The surface of the gliding motility lipoprotein GldH, from Bacteroidaceae, that the binder covered was a stretch of β-strands bordered by loops. It offered aromatic and aliphatic side chains, prolines and exposed backbone, with charged residues among them. The binder was a helical miniprotein of 78 residues. All structures and outcomes described here were computed, and none was measured in an experiment.

The target sequence was: MKLLKLFSLSIITVLLTGCENNPTVFHRYQAIPIQGWKRKDTLSFTIPDTLTGNRYELEIGLRHTEMYPYRDLWIALIHPLDSFPPDTFHVELASSKGDWKGKGNAGSLYQYALSVGNITLTSADTLLQLVQVMKDSCLQGITDAGIRLSFTSRINTQKDKQQDSKSPKR

The starting binder was: SEEREMMLEILYAYADALKALHEAGLDKDSDAYKELMKKIAEIKEFSAKHPYTPELVKEIKEMLEKVKKEIAEAAAKQ

Predicted structure:
């Protein structure tokens, strides 16, 4: 690996310190119909058996066009075996000045990801769902939404506290 | 199913209250914001302790509409 031989210096300590990543174990996107994301239409993510019975860091990913008409998106995560109402998240897709926060590409498609804390999947939890909770009956401009699960550090207790700052739990 | 529809109705009412609180522009460290957020959280906790019935759905919606009025009042005072 040439990068390692370049451990001369100037690099790039940043690259090496970036290895704090937790390995991704599930990363899927679902396409939203070109007609729009209808209220009450859920995006379903089937979780492999091998991943249940554990706790993960959860990231919600969104892809949208430049024509998305809002700065933000309200989205809910439905965890069907949970005894409480779903968690609801406020995602800011653009700054207060109107600049998209996501990474754009040449096709004016923007990719944004939001870490939303940790989720515990019981051994029976094989499904997670996303639903938009804007007031629109059919929301235009979101092309895909996705979920990424990654391993947690078993001892990262500060992440548990950040989860408490979100919407009330189920 | 009927139970799923009732869960979605509660979800949307809850989300509408959270959105109203966010859009009110209150300082998140203010006592007003914290009190209103606490009321919303208590309503969610209440809904989780009861079987979903049409009566519960109606009661939750009424509670959340009342909180939304309090949010509007708090926003008008800032």
């Amino acid at each position: 690996m040439k990068l390692l031989k370049l451990f001369s210096l100037s690099i790039i300590t940043v690259l090496l310190t970036g290895c704090e990543n937790n390995p991704t174990v599930f990363h899927r996107y679902q396409a939203i119909p070109i007609q729009g994301w209808k209220r009450k239409d859920t995006l379903s993510f089937t979780i492999p058996d091998t991943l249940t019975g554990n706790r993960y860091e959860l990231e919600i990913g969104l892809r949208h066009t430049e024509m998305y008409p809002y700065r933000d998106l309200w989205i809910a995560l439905i965890h069907p075996l949970d005894s409480f109402p779903p968690d609801t998240f406020h995602v800011e897709l653009a700054s207060s000045k109107g600049d998209w926060k996501g990474k754009g590409n040449a096709g004016s498609l923007y990719q944004y990801a939001l870490s939303v804390g940790n989720i515990t999947l019981t051994s029976a939890d094989t499904l997670l769902q996303l639903v938009q909770v804007m007031k629109d009956s059919c929301l235009q401009g979101i092309t895909d939404a996705g979920i990424r699960l990654s391993f947690t550090s078993r001892i990262n207790t500060q992440k548990d506290k950040q989860q408490d700052s979100k919407s009330p739990k189920r | 199913s009927e139970e799923r529809e009732m869960m979605l109705e509660i979800l949307y009412a809850y989300a509408d209250a959270l959105k109203a609180l966010h859009e009110a522009g209150l300082d998140k460290d203010s006592d007003a914001y914290k009190e209103l957020m606490k009321k919303i959280a208590e309503i969610k906790e209440f809904s989780a302790k009861h079987p979903y019935t049409p009566e519960l759905v109606k009661e939750i919606k009424e509670m959340l509409e009342k909180v939304k009025k309090e949010i509007a009042e708090a926003a008008a005072k800032q």

At the outset, the binder's first helix lay across the strands, with L11 against the target's A76, P86 and V133, and L18, K19 and H22 gathered around the target's W74. Its second helix met the target loop containing P85 and P86. Each mutant was made from the running best, initially this starting design, and compared with it.

The first mutant combined L11P with H22R, written hereafter in the form L11->P and H22->R. The leucine had rested on the target's A76, P86 and V133, and the histidine on its W74 and H90. The mutant was predicted to bind far worse and could not be placed reliably on the target. Proline lacks the amide hydrogen that a helix needs, so it may have distorted the main binding helix, although the arginine could also have contributed.

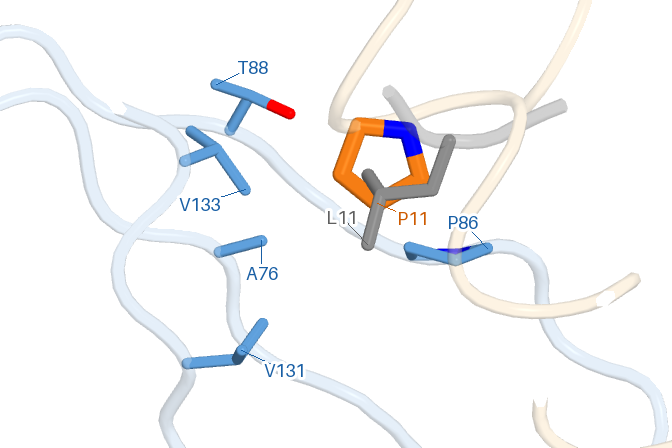
The site of L11->P, with the old side chain in gray, the new one in orange and target residues A76, P86, T88, V131 and V133 in blue. Here and below, any dashes link polar atoms that lie close in one sampled model; the text goes by what most predictions agree on, which may be fewer bonds.

L8->Y altered a first-helix leucine that only grazed the target's I78. This mutation was predicted to be beneficial, and the mutant became the running best. The tyrosine lay against the target's K40 and formed hydrogen bonds to the K40 backbone and to T42. Elsewhere, the binder's Y12 gained a hydrogen bond to the backbone of target Q132 and its I10 reached target P85, while its M7 left target I78. The larger ring probably filled space that leucine had left unused.

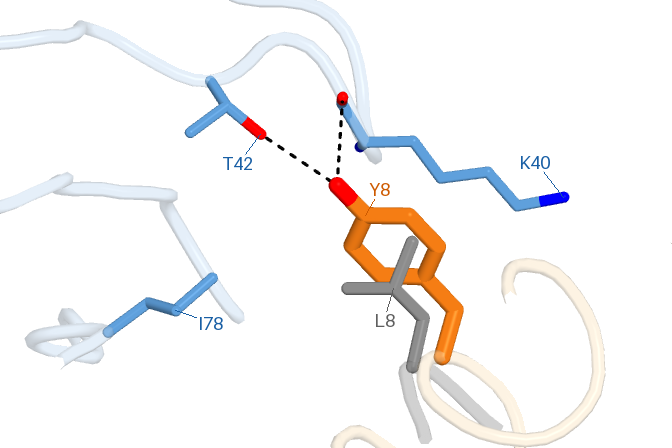
L8->Y beside target residues K40, T42 and I78.

K44->Y came together with T53->S. The lysine, on the second helix, had touched the target's P85 and formed a salt bridge with its D87, whereas the loop threonine had no lasting contact. Predicted binding was improved, and both mutations were carried forward. Y44 kept the P85 contact and hydrogen-bonded to the backbone of target P86, while S53 stayed clear of the target.

The binder also shifted. Its R4 gained a hydrogen bond to target Q129 and its M7 moved from target F84 to I78 and P86, while its Y8 lost the bond to T42 and its I10 left P85. Aromatic rings pack well against proline, making Y44 the likelier source of the gain, but neither mutation was tried alone.

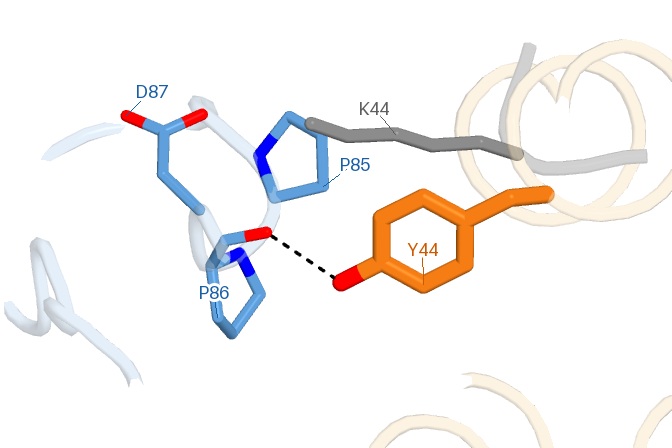
K44->Y beside target residues P85, P86 and D87.

H50->N and M63->E changed a loop residue and a third-helix residue, neither in steady contact with the target. The pair was predicted to be neutral, and the running best was retained. The new side chains made no lasting contacts either, which plausibly explained why they mattered so little.

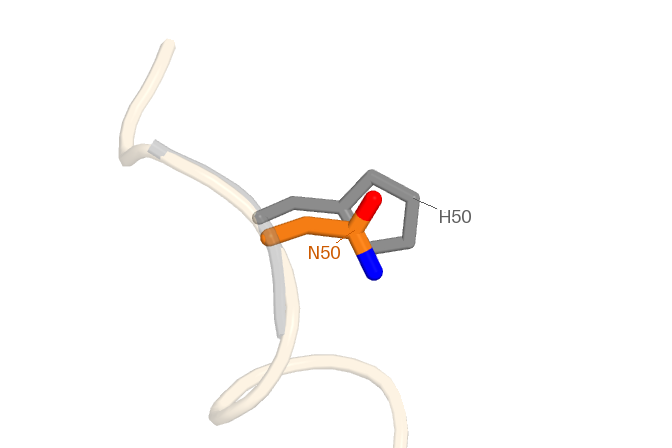
H50->N, with no target residue close enough to be drawn.

The next mutant carried L11->E and A48->F. The leucine had sat among the target's A76, P86 and V133, and the second-helix alanine against its P85. Predicted binding was greatly reduced, and no trustworthy arrangement of the complex emerged. Burying a carboxylate among nonpolar groups costs water interactions that nothing there could readily replace. The phenylalanine may also have crowded the target's loop.

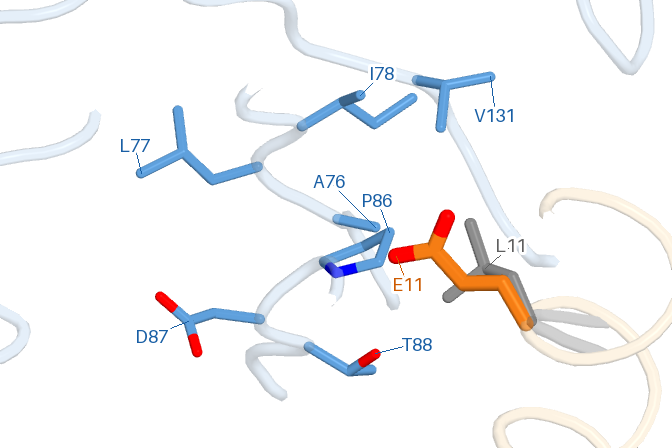
L11->E laid onto the earlier design's pose, with target residues A76, L77, I78, P86, D87, T88 and V131.

R4->G and Y12->R both fell in the first helix. The arginine had hydrogen-bonded to the target's Q129, while the tyrosine had packed against its R39 and V133 and hydrogen-bonded to the backbone of its K40 and Q132. Together they were predicted to be severely damaging, and the binder's position became uncertain. An arginine at position 12 would have lacked the ring and brought positive charge near the target's R39 and K40, and glycine may have loosened the start of the helix.

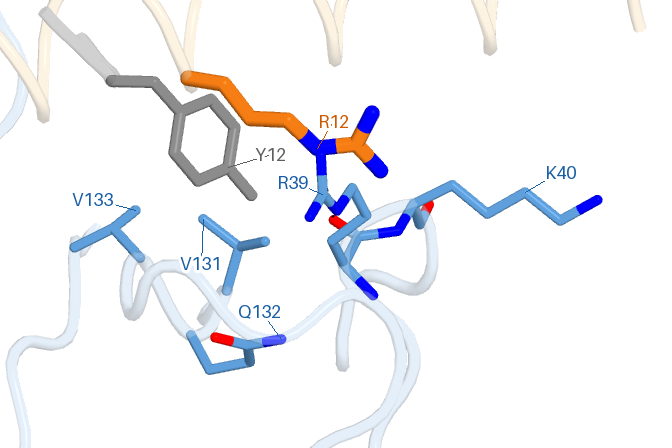
Y12->R with target residues R39, K40, V131, Q132 and V133.

Another mutant joined R4->M to A15->L, replacing the hydrogen-bond partner of the target's Q129 and an alanine that lay against its V133. It was predicted to bind much worse, with no dependable placement on the target. Where an alanine already touches the opposing surface there is often little spare room, so leucine may have pushed the helix away. The loss of the arginine's hydrogen bond could not be separated from this.

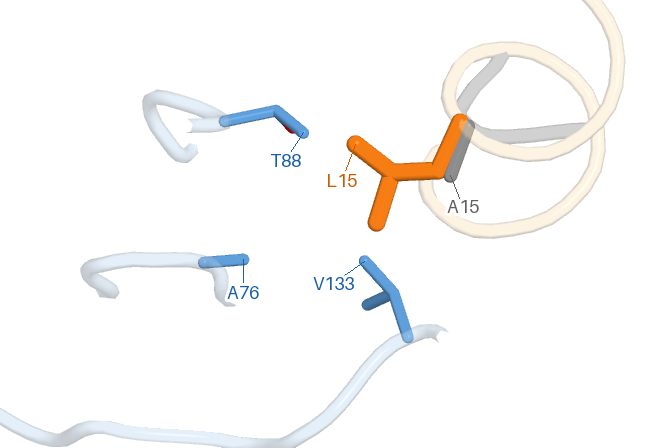
A15->L laid onto the earlier design's pose, with target residues A76, T88 and V133.

E5->Q was paired with Y12->L. The glutamate had formed a salt bridge with the target's K40, and the tyrosine had lain on its R39 and V133 while bonding to the neighbouring backbone. These mutations were predicted to be strongly deleterious, and the complex was left without a well-defined geometry. Leucine preserved nonpolar character but offered neither a flat ring nor a hydroxyl, and glutamine removed the charge facing K40. Either loss could have undermined the same edge of the interface.

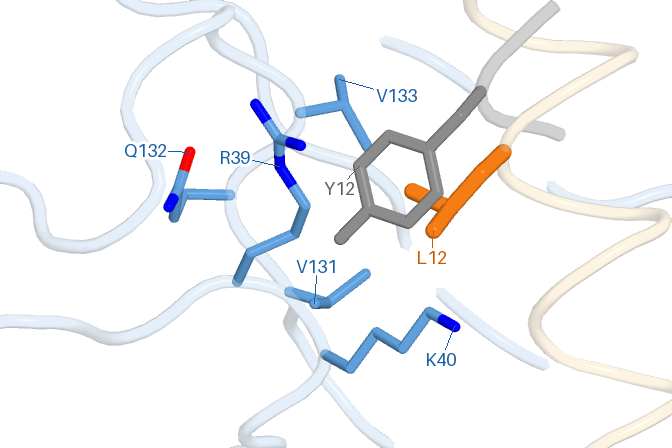
Y12->L with target residues R39, K40, V131, Q132 and V133.

Y8->W and K19->S replaced a tyrosine that rested on the target's K40 and a lysine that touched its W74 and hydrogen-bonded to the backbone of its V133. This mutant was predicted to bind worse. Tryptophan spread over the target's K40, T42, I78 and V131, and the binder's Y14 reached target T88. Serine still touched W74 but no longer bonded to V133. The lost hydrogen bond, or an awkward fit of the large indole, may have outweighed the added packing.

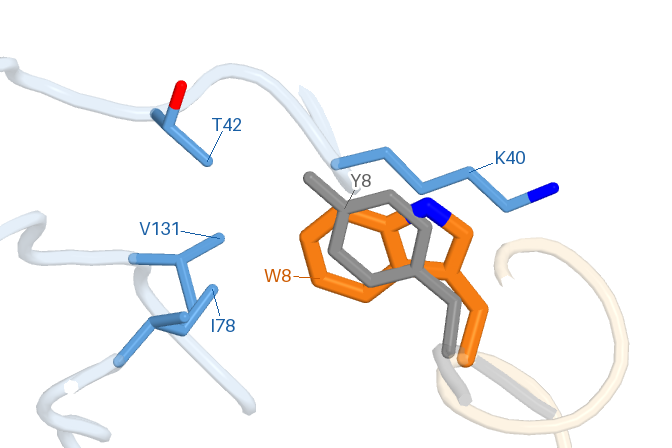
Y8->W with target residues K40, T42, I78 and V131.

In the following mutant, D16->Q accompanied Y44->F. The first-helix aspartate had only brushed the target's K135, and the tyrosine had lain on its P85 and bonded to the backbone of its P86. Predicted binding was sharply reduced. Glutamine packed against K135 and bonded to the backbone of target V133, while phenylalanine touched both prolines but could form no side-chain hydrogen bond. The binder's L11 gained target I78 and its M7 lost P86. The missing hydroxyl was one plausible cause, and the loss of a negative charge near K135 was another.

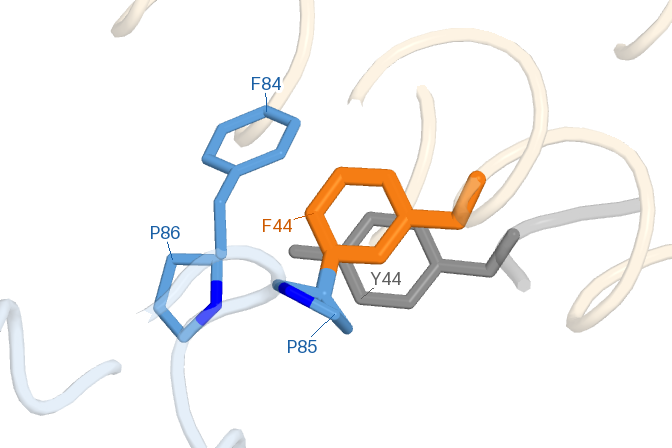
Y44->F with target residues F84, P85 and P86.

M7->L and L11->M exchanged two nonpolar side chains. The methionine had touched the target's I78 and P86, and the leucine its A76, P86 and V133. The exchange was predicted to be very harmful. L7 retained only P86, whereas M11 kept the leucine's partners and added the target's I78 and V131, and the binder's Y14 met target T88. The contacts alone did not explain so large a decline, though the shapes of these side chains may have mattered as much as their hydrophobicity.

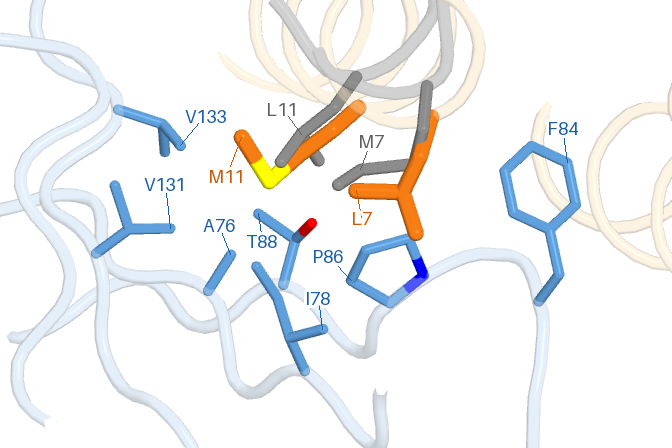
L11->M and M7->L with target residues A76, I78, F84, P86, T88, V131 and V133.

E5->W and Y8->W changed two neighbours of the target's K40, the glutamate that paired with its charge and the tyrosine that lay along it. The resulting design was predicted to bind far worse. W5 found no steady partner, while W8 again covered the target's K40, T42, I78 and V131. The binder shifted, and its Y44 packed against target P86. Losing the salt bridge probably hurt, but tryptophan at position 8 had now appeared in two unfavourable pairs and may have shared the responsibility.

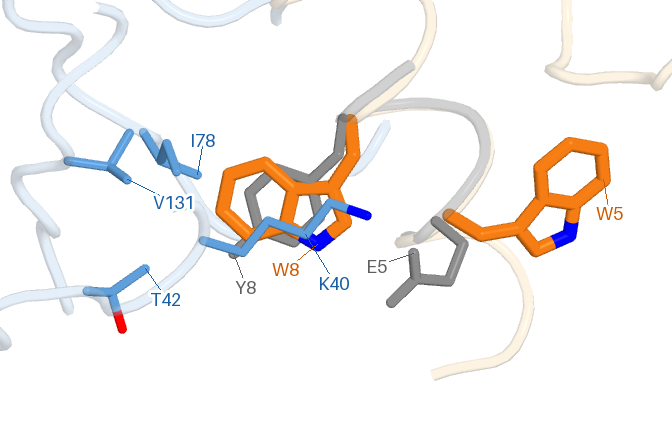
Y8->W and E5->W with target residues K40, T42, I78 and V131.

Y8->F was combined with D16->T, replacing the tyrosine on the target's K40 and the aspartate at the fringe of its K135. The combination was predicted to be deleterious. Phenylalanine kept K40 and added the target's I78 and V131, while threonine made no lasting contact. Threonine is a poor helix former and removed a charge complementary to K135, either of which could have offset the ring's new packing.

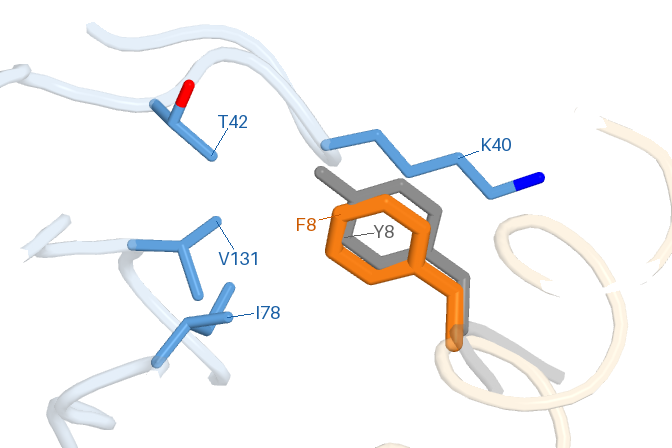
Y8->F with target residues K40, T42, I78 and V131.

L11->R and Y12->F altered adjacent residues. The leucine had contacted the target's A76, P86 and V133, and the tyrosine its R39 and V133 and the backbone of K40 and Q132. Predicted binding was drastically reduced, and no credible bound orientation was found. Arginine would have put a long, charged side chain into a nonpolar site, while phenylalanine lacked the hydroxyl for hydrogen bonding. Their separate effects remained unknown.

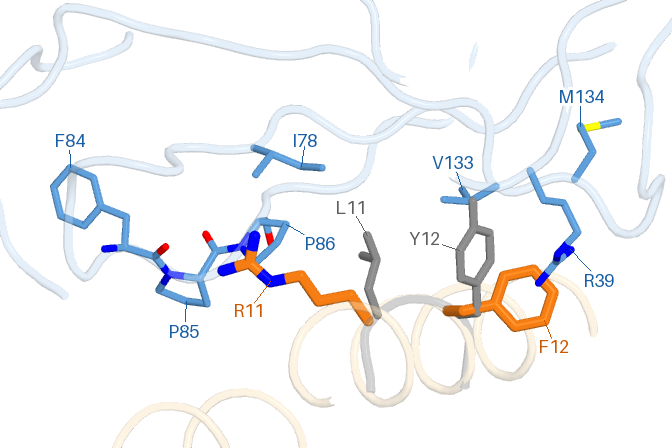
L11->R and Y12->F laid onto the earlier design's pose, with target residues R39, I78, F84, P85, P86, V133 and M134.

A further mutant paired Y8->F with A41->D. The tyrosine had rested on the target's K40, and the second-helix alanine had no steady contact. This pair was predicted to be advantageous, and the mutant became the running best. F8 again touched the target's K40, I78 and V131, while D41 found no lasting partner. The nonpolar ring plausibly suited this patch, which suggested that D16->T had caused the earlier decline. Phenylalanine was never tried alone, however, so an indirect benefit from D41 remained possible.

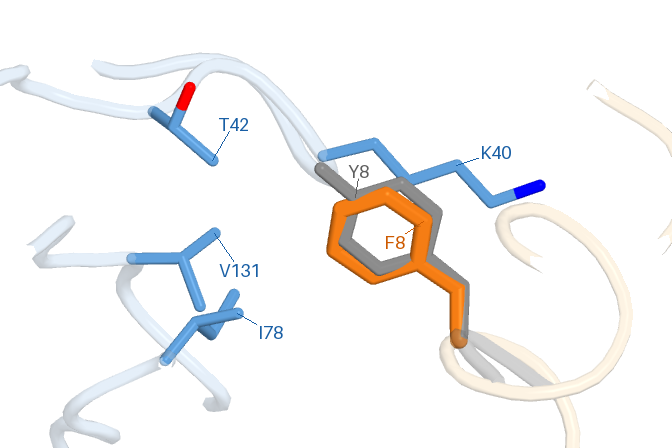
Y8->F shown against target residues K40, T42, I78 and V131.

That mutant was the best design overall. It differed from the start by L8->F, A41->D, K44->Y and T53->S, and it was predicted to bind far better, with a confidently modelled interface.

Its sequence was: SEEREMMFEILYAYADALKALHEAGLDKDSDAYKELMKKIDEIYEFSAKHPYSPELVKEIKEMLEKVKKEIAEAAAKQ

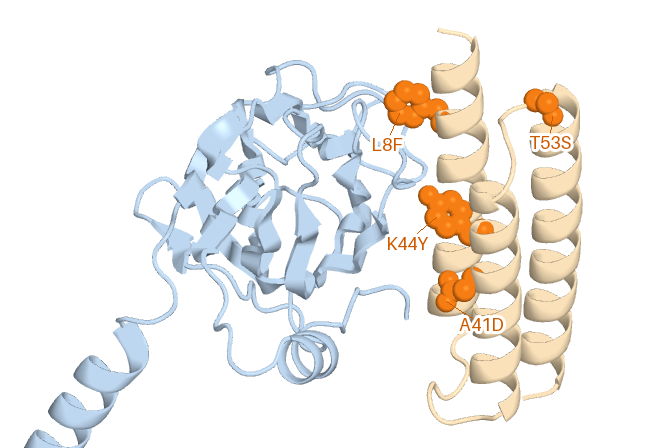
The whole final complex, with the target in pale blue, the binder in pale orange and the side chains that differ from the start as orange spheres.

The predictions favoured a first helix with closely fitted nonpolar side chains: M7 on the target's I78 and P86, L11 on its A76, P86 and V133, and a small A15 on its V133. Position 8 suited a single aromatic ring, with phenylalanine spanning the target's K40, I78 and V131. Tyrosine was favoured at positions 12 and 44, where it could both pack and hydrogen-bond to exposed target backbone. Around this core, the binder's L18, K19 and H22 covered the target's W74, its E5 paired with target K40, its R4 bonded to target Q129, and its D16 lay near target K135.

The predictions disfavoured proline, charge or methionine at position 11, bulk at 15, tryptophan at 8, and replacement of either interface tyrosine or the polar residues around them. Because these mutations all came in pairs, each warning rested on inference. More contacts did not by themselves improve predicted binding, and the favoured design combined snug nonpolar packing with hydrogen bonds and complementary charges at its rim.